Designing an antibody Fv against Alba

The target was the DNA/RNA-binding protein Alba: MAEETTEKGTAKEKRRNDENTIFVGNKPPMSYVLAIVTQFNTSGSDEVVIKARGRAISRAVDAAEITRNRFVTDADVKNINISTESMTNEEGRTSNVSSIEICLTTKKKGK

The starting Fv, with VH and VL each numbered sequentially, was: VH: EVTLKESGPALVKPTQTLTLTCTFSEFSLSDYTIGVGWIRQPPGKALEWLANIDYDDKKYYNPSLKNRLTISKDTSKNQVVLTMTNMDPVDTATYYCARKEDYDFDVWGQGTMVTVSS VL: DIQMTQSPSSLSASVGDRVTITCLASEDIFKYLAWYQQKPGKAPKLLIYAASTLESGVPSRFSGSGSGTDYTLTISSLQPEDFATYYCQQGFLRSITFGGGTKVEIK

Predicted structure:
């Protein structure tokens, strides 16, 4: 009963598959480059998704570019999505913030 | 200034359940990469991680204690709550809550001493 | 479960000495390593994350290095205020483990 109800709430939160997702916060870009490279190396996955909100967006783009130019040179940008997300500040008020999702792939394109 | 403060009982009897509340300010648990963790330290001993809760309500527990721990958050009150069941004198420790940025704890509360005795 | 073995458990050194503390992980943690300083009666303070990146406000005499399973904290010139216990902590794959600590005593 509770697990099935939790599935509905959990399913909404898990609508985005974040198994291969690196969230970018306030650390320097190289911290996130490390995370991205590690994800490619340990999971055997040919895709990594990079997500960021607000001021972290520039840092996410930096991390993606450093990764594919210097560390995973066979990676390409598969797609980039932008959106608006809700964020609650320290006073409990909700505001909208821009969000980015960058997908890197090592999967070779067909001819 | 980011702050966290632990609150709860200073004395708990064996077998009772401990409930600790972390009240924080100047940050929100809705930000990516941000979480709150609980760490304890028995007198004169090493730090021991207990549990983390992340912005997306994902919860992570020390495997050796996971059946005794529950972590939850109330974002409207800026609080994180830890519950630890079946307390024993070996659980006597200072309990800290701390803000987690990615995997490291960059801001800590002052800690609260919990003594478990008859 | 990843174990962290920290050594030495304690050491004594003089002001100005170079001090080295090591942590060994039971498996590769890919530089998901932090170092903390804890003074008596106080909460721990973050010094280093990502194995080698200094936290803001940490004196430059502190440095971190390592990769794979082997990590090192170095204090290049020990100061009186560096008397403390130091902890490493791994955070690979959302798992958290602290080392046993190294107590640094100043002669």
């Amino acid at each position: 009963m509770a697990e099935e109800t939790t599935e509905k709430g959990t399913a909404k939160e898990k609508r985005r598959n974040d198994e291969n997702t690196i969230f970018v916060g306030n650390k320097p870009p190289m911290s996130y480059v490390l995370a991205i490279v590690t994800q490619f190396n340990t999971s055997g996955s040919d895709e990594v998704v990079i997500k960021a909100r607000g001021r972290a967006i520039s840092r996410a783009v930096d991390a993606a570019e450093i990764t594919r130019n210097r560390f995973v040179t066979d990676a390409d940008v598969k797609n980039i999505n932008i959106s608006t997300e809700s964020m609650t500040n320290e006073e409990g008020r909700t505001s909208n913030v821009s969000s980015i999702e960058i997908c890197l792939t090592t999967k070779k394109k067909g001819k | 200034e980011v702050t966290l403060k632990e609150s709860g009982p200073a004395l708990v009897k064996p077998t009772q359940t401990l409930t600790l509340t972390c009240t924080f300010s100047e940050f929100s648990l809705s930000d990516y990469t941000i979480g709150v963790g609980w760490i304890r330290q028995p007198p004169g001993k090493a730090l021991e991680w207990l549990a983390n809760i992340d912005y997306d309500d994902k919860k992570y527990y020390n495997p050796s204690l996971k059946n005794r721990l529950t972590i939850s958050k109330d974002t409207s009150k800026n609080q994180v709550v830890l519950t630890m069941t079946n307390m024993d004198p070996v659980d006597t420790a200072t309990y800290y809550c701390a803000r987690k940025e990615d995997y490291d704890f960059d801001v800590w509360g002052q800690g609260t001493m919990v003594t478990v005795s008859s | 479960d990843i174990q962290m073995t920290q050594s030495p458990s304690s050491l004594s050194a003089s002001v100005g000495d170079r001090v080295t503390i090591t942590c060994l992980a039971s498996e590769d943690i890919f530089k998901y390593l932090a170092w903390y300083q804890q003074k008596p009666g106080k909460a721990p303070k973050l010094l280093i994350y990502a194995a080698s990146t200094l936290e803001s406000g940490v004196p430059s005499r502190f440095s971190g290095s390592g990769s794979g399973t082997d990590y090192t904290l170095t204090i290049s010139s020990l100061q009186p205020e560096d008397f403390a216990t130091y902890y490493c902590q791994q955070g690979f794959l959302r798992s958290i483990t602290f080392g046993g600590g190294t107590k640094v005593e100043i002669k």

All structures and all effects of mutation were inferred from computed predictions of the interface, and none was measured.

The first mutant carried VH Y32W in CDR-H1. The tyrosine lay against target strand residues F23, K51, A52 and R53 and hydrogen-bonded to target E85. This mutant ranked far worse than the starting design, which remained the incumbent, and it could not be placed reliably on Alba. Tryptophan is bulkier and lacks the hydroxyl, so it probably fitted the site poorly.

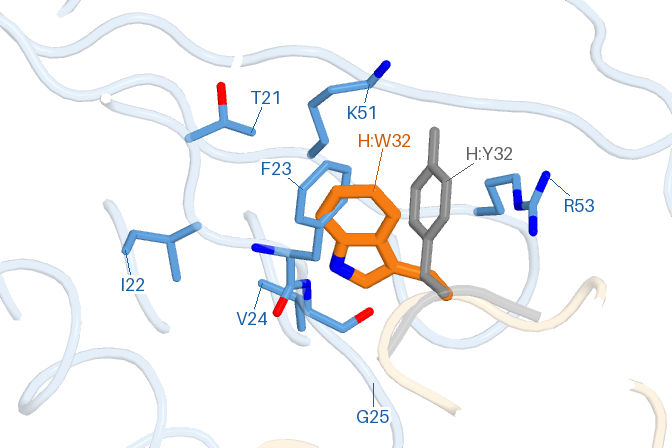
VH Y32W is overlaid near target F23, K51 and R53, with the old side chain gray, the new one orange and target residues blue. Throughout, dashed lines are the polar contacts of just the one model drawn; a bond that most other predictions lack is treated as absent in the text.

Next came VH S30E/Y32W, which also replaced a serine that hydrogen-bonded to the backbone of target T88 and, through its own backbone, to target R53. The pair was predicted to diminish binding greatly and gave no dependable pose. Glutamate did not rescue the tryptophan, although its own effect could not be separated.

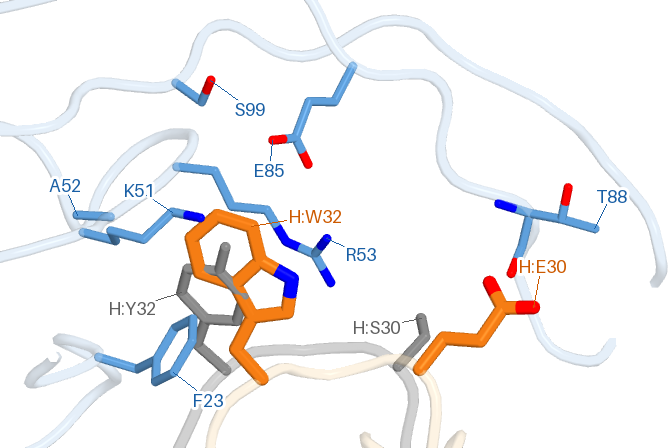
VH S30E/Y32W is shown with target F23, R53, E85 and T88.

VH Y32E exchanged the same ring, between target F23 and R53, for a carboxylate. It ranked far worse, with its position on Alba unresolved. An acid might seem a good partner for target K51 and R53, but it would sacrifice aromatic packing and could repel target E85.

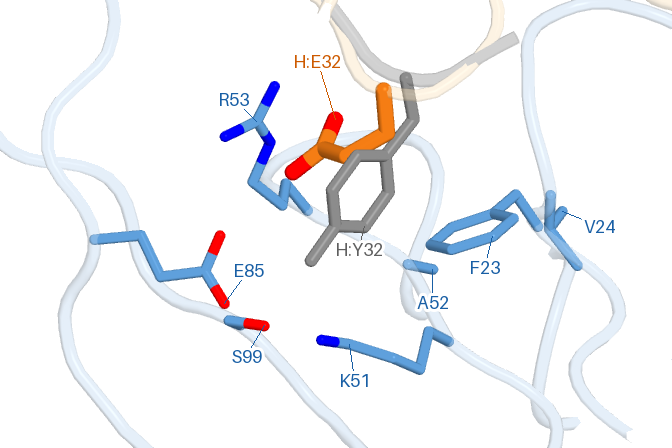
VH Y32E is overlaid among target F23, K51, R53 and E85.

VH F27I/S28L altered adjacent CDR-H1 residues. The phenylalanine only grazed target E90, while the serine hydrogen-bonded to the backbone of target T88 and rested against N89. The mutant ranked worse than the incumbent. With no trustworthy pose, the contacts offered no explanation, and neither mutation could be blamed alone.

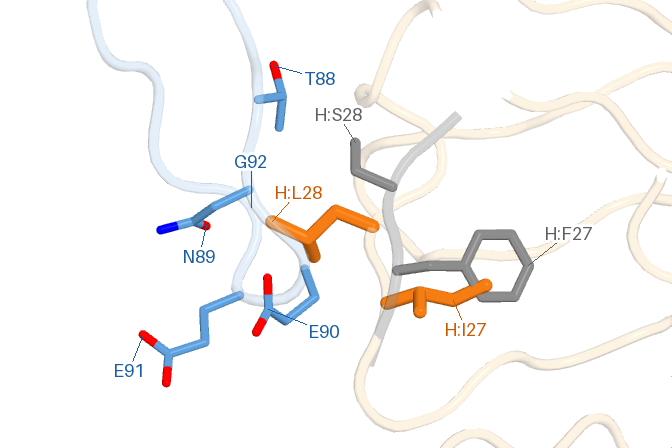
VH F27I/S28L is overlaid beside target T88, N89 and E90.

VL F30Y added a hydroxyl to a CDR-L1 ring that sat on target helix residues T38 and T42. It was predicted to boost binding and became the incumbent. The tyrosine kept the same partners, and elsewhere VH T75 came into contact with target T88. A more polar ring may suit a threonine surface, but no new hydrogen bond appeared to explain the gain.

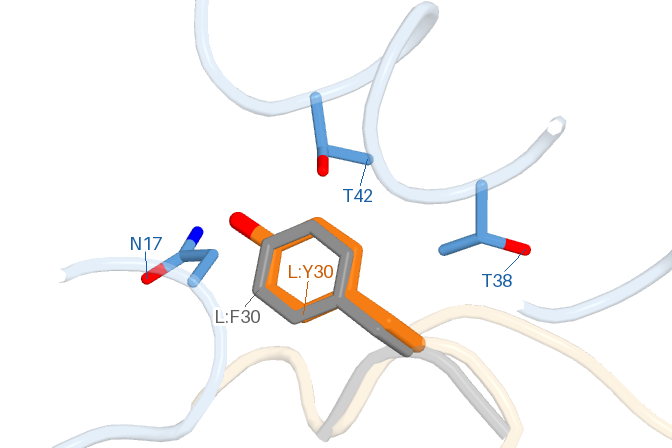
VL F30Y is shown with target N17, T38 and T42.

In CDR-H3, VH E101W replaced a glutamate that gripped a target loop. It hydrogen-bonded to the backbone of target N26, lay along K27 and bonded to that lysine through its own backbone. Predicted binding was sharply diminished, and no reliable complex emerged. A large indole was probably a poor substitute for a flexible acid beside a lysine.

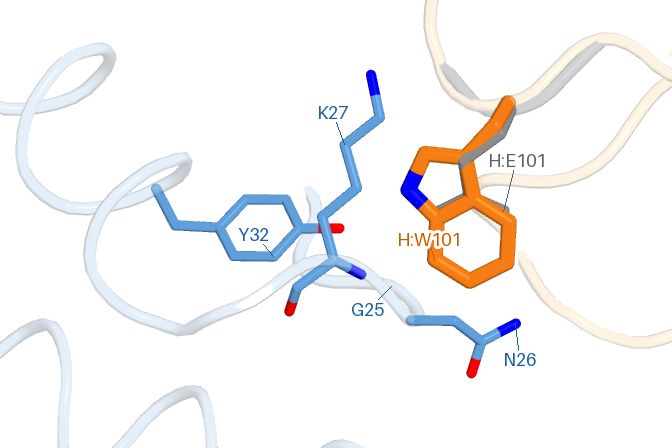
VH E101W is overlaid near target G25, N26 and K27.

The next mutant combined both chains, VH S28I/VL L93Y. The serine bonded to the backbone of target T88 and touched N89 and E90, while the CDR-L3 leucine leaned on target loop residues E13 and R15. The combination ranked better, and both mutations joined VL F30Y in the incumbent. The new tyrosine preserved the leucine's packing and added a hydrogen bond to target R15, whereas the isoleucine merely brushed target M87 and E90. VH Y55 gained contact with target F23, and VH S30 and T75 lost packing around target T88. The bond to R15 was a plausible source of the gain, but neither mutation was tested alone.

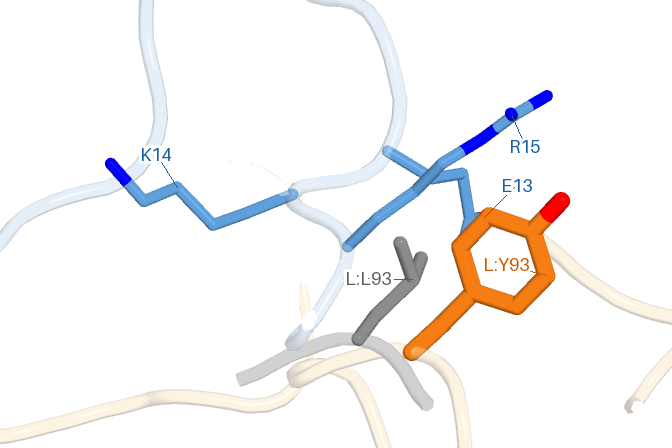
VL L93Y is shown with target E13, K14 and R15.

VL F92V shrank the neighboring CDR-L3 residue, which by then packed against target R15, R16 and N17 and shared a backbone hydrogen bond with R16. This change ranked worse. Valine retained the backbone bond but not the packing, and VL Y32 slipped off target T38, although VL Y93 picked up target K14. The small branched side chain probably could not cover the loop as the ring had.

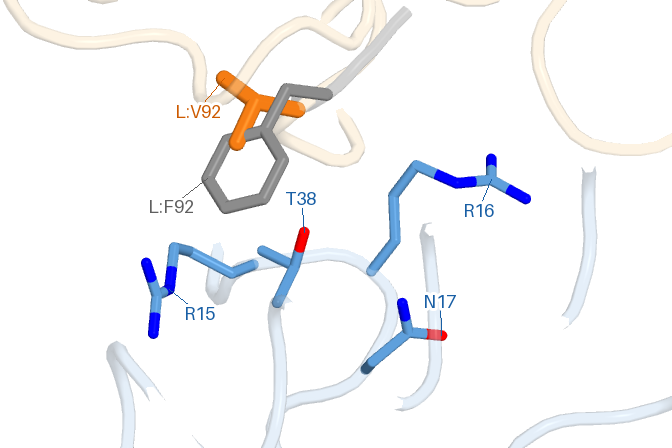
VL F92V is shown beside target R15, R16, N17 and T38.

VH E101Y put tyrosine in place of the glutamate that held target N26 and K27. The mutant ranked far worse than the incumbent. Tyrosine made equivalent hydrogen bonds and packed against both residues, yet the Fv shifted. VH D102 switched its salt bridge from target R16 to K27, VL Y32 lost target R16, and VH T33 lost target G25. Together with the tryptophan result, this suggested that the position needed glutamate's charge or slimmer shape, and that keeping local bonds was not enough.

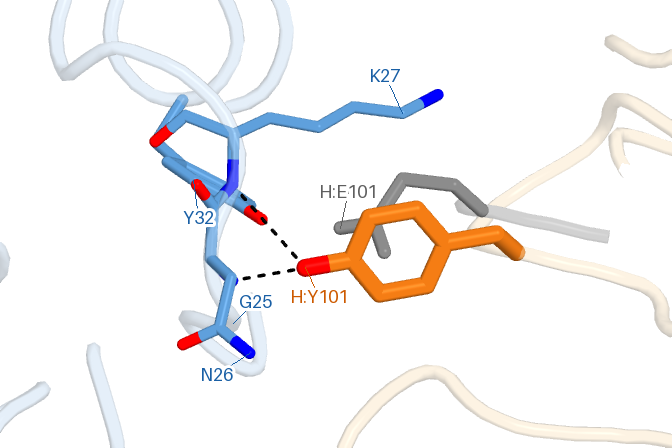
VH E101Y is shown with target G25, N26 and K27.

In CDR-H2, VH K58Y replaced a lysine that touched target E4 and formed a salt bridge with target E19. It was predicted to diminish binding greatly. The tyrosine settled against target R16 in a displaced pose, the VH D102 bridge to R16 broke, and VH Y55 left target F23. The positive charge had probably helped to align the Fv on these acidic residues.

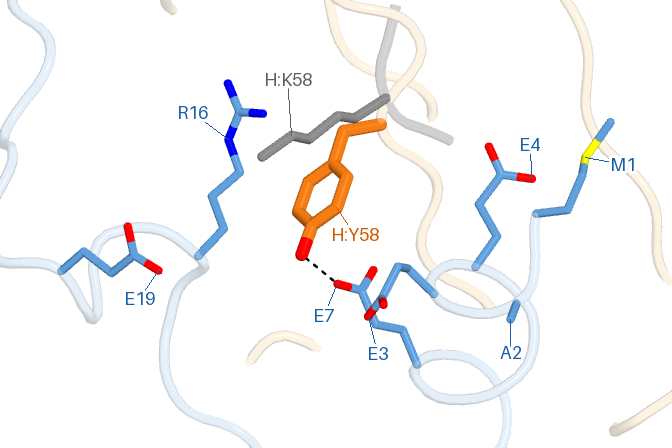
VH K58Y is shown among target E4, E7, R16 and E19.

VH Y32Q/VL F92E made polar substitutions for the tyrosine on the target strands around F23 and the phenylalanine on the target loop from R15 to N17. The result ranked far worse and had no credible placement. Loss of aromatic packing at either site would agree with earlier mutants, but each mutation's share was unknown.

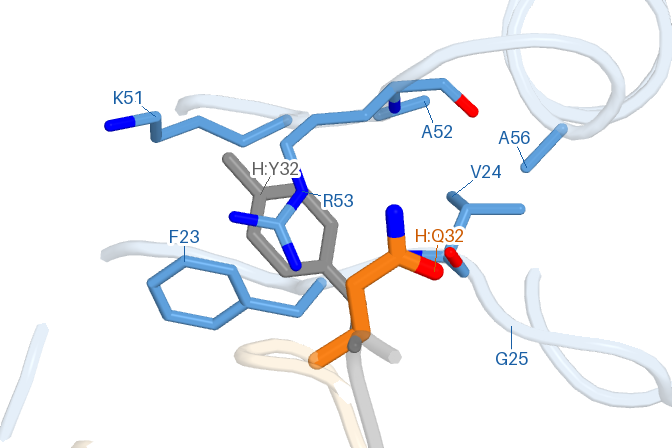
VH Y32Q is overlaid near target F23, K51, A52 and R53.

VL F92T placed a small polar residue where the ring had covered target R15, R16 and N17. It was predicted to diminish binding. Like valine, threonine kept only the backbone bond to R16, and VL Y32 again lost target T38. The bridge between VH K58 and target E19 also disappeared. Since small polar and nonpolar residues behaved alike, the missing ring was the likely cause.

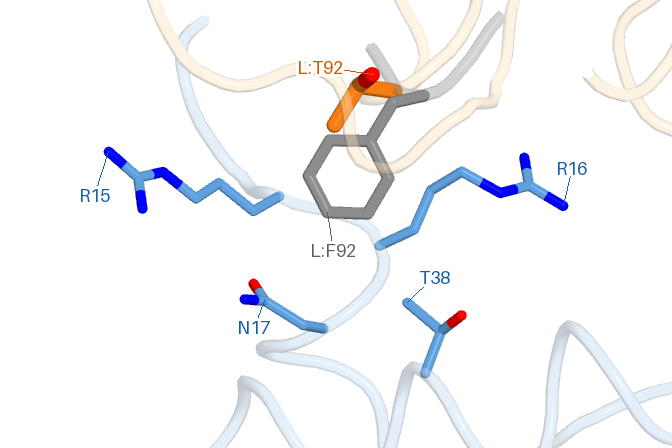
VL F92T is shown with target R15, R16, N17 and T38.

VL E27D shortened a CDR-L1 acid that made only glancing contact with target R15. The ranking was essentially unchanged, and the incumbent was retained. Aspartate had no persistent partner, consistent with a peripheral position that contributed little.

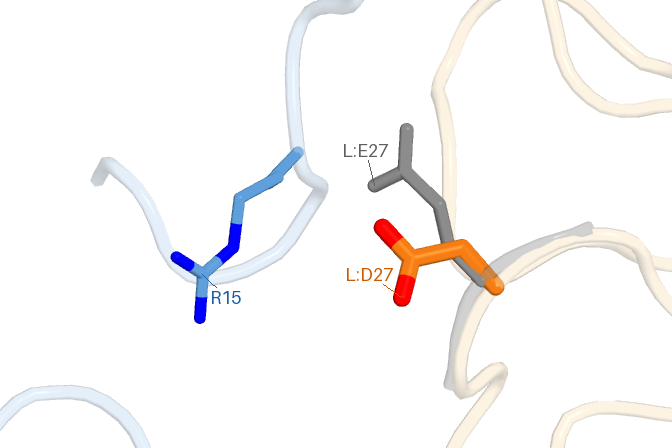
VL E27D is shown near target R15.

VH D104G removed a CDR-H3 side chain that formed a salt bridge with target K27. This mutant ranked far worse. Glycine made no lasting contact, and the Fv adopted a different pose. The bridge had probably anchored CDR-H3, though glycine's flexibility may also have unsettled the loop.

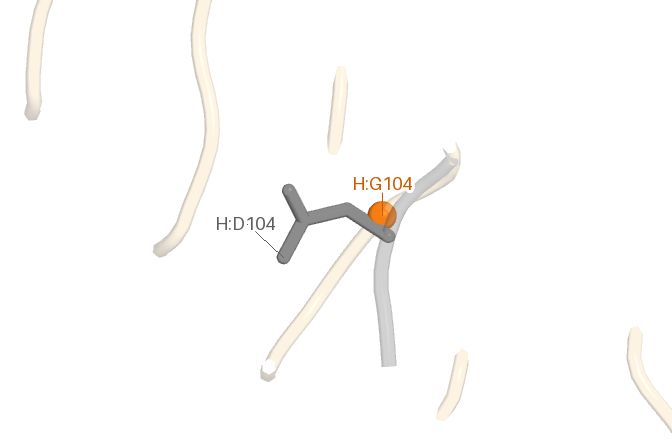
VH D104G is shown with no target residue close enough to be drawn.

VH Y55W enlarged a CDR-H2 ring that rested on target F23. It was predicted to boost binding and was carried forward. Tryptophan stayed on F23, VH Y32 moved its hydrogen bond from target E85 to R53, VL K31 gained target L34, and VH T33 lost target G25. The broader ring may have covered the phenylalanine better, although the adjustments elsewhere could also have contributed.

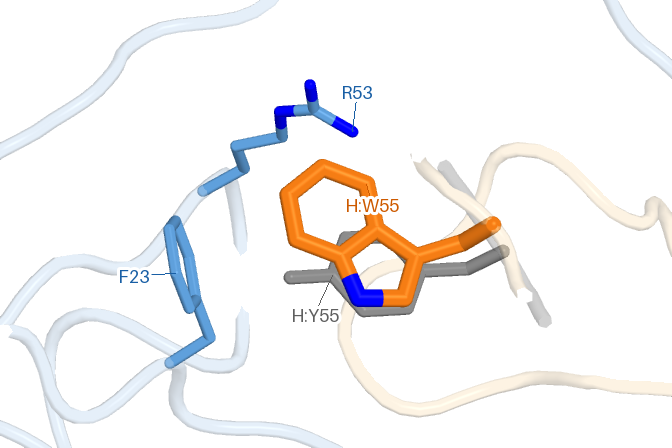
VH Y55W is shown with target F23 and R53.

The best design overall carried VH S28I/Y55W and VL F30Y/L93Y. It ranked far better than the start, and its interface was predicted with confidence.

Its sequence was: VH: EVTLKESGPALVKPTQTLTLTCTFSEFILSDYTIGVGWIRQPPGKALEWLANIDWDDKKYYNPSLKNRLTISKDTSKNQVVLTMTNMDPVDTATYYCARKEDYDFDVWGQGTMVTVSS VL: DIQMTQSPSSLSASVGDRVTITCLASEDIYKYLAWYQQKPGKAPKLLIYAASTLESGVPSRFSGSGSGTDYTLTISSLQPEDFATYYCQQGFYRSITFGGGTKVEIK

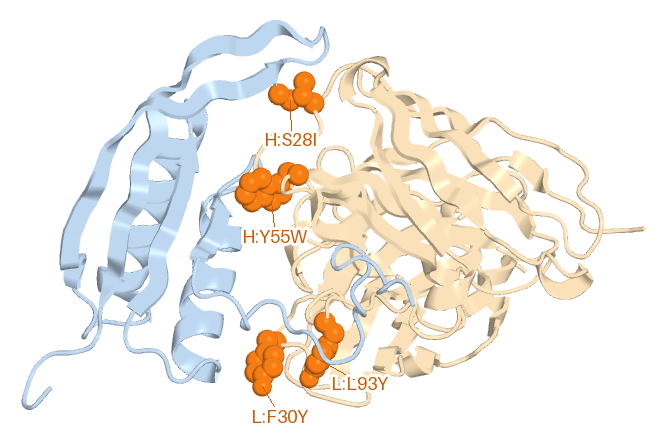
The final complex is shown with Alba pale blue, the Fv pale orange and the side chains that differ from the start as orange spheres.

Against Alba, the predictions favored aromatic packing supported by specific charge pairs. The target strands around F23 and R53 were best served by tyrosine at VH 32 and tryptophan at VH 55, and the helix at T38 and T42 by tyrosine at VL 30. The target loop from E13 to N17 favored phenylalanine at VL 92, while tyrosine at VL 93 was supported only in combination with isoleucine at VH 28. The preferred charges were acids at VH 101 and 104 facing target K27, and lysine at VH 58 facing target E19. The predictions argued against trading those charges for rings or glycine, shrinking VL F92, or replacing VH Y32, even with a larger aromatic residue.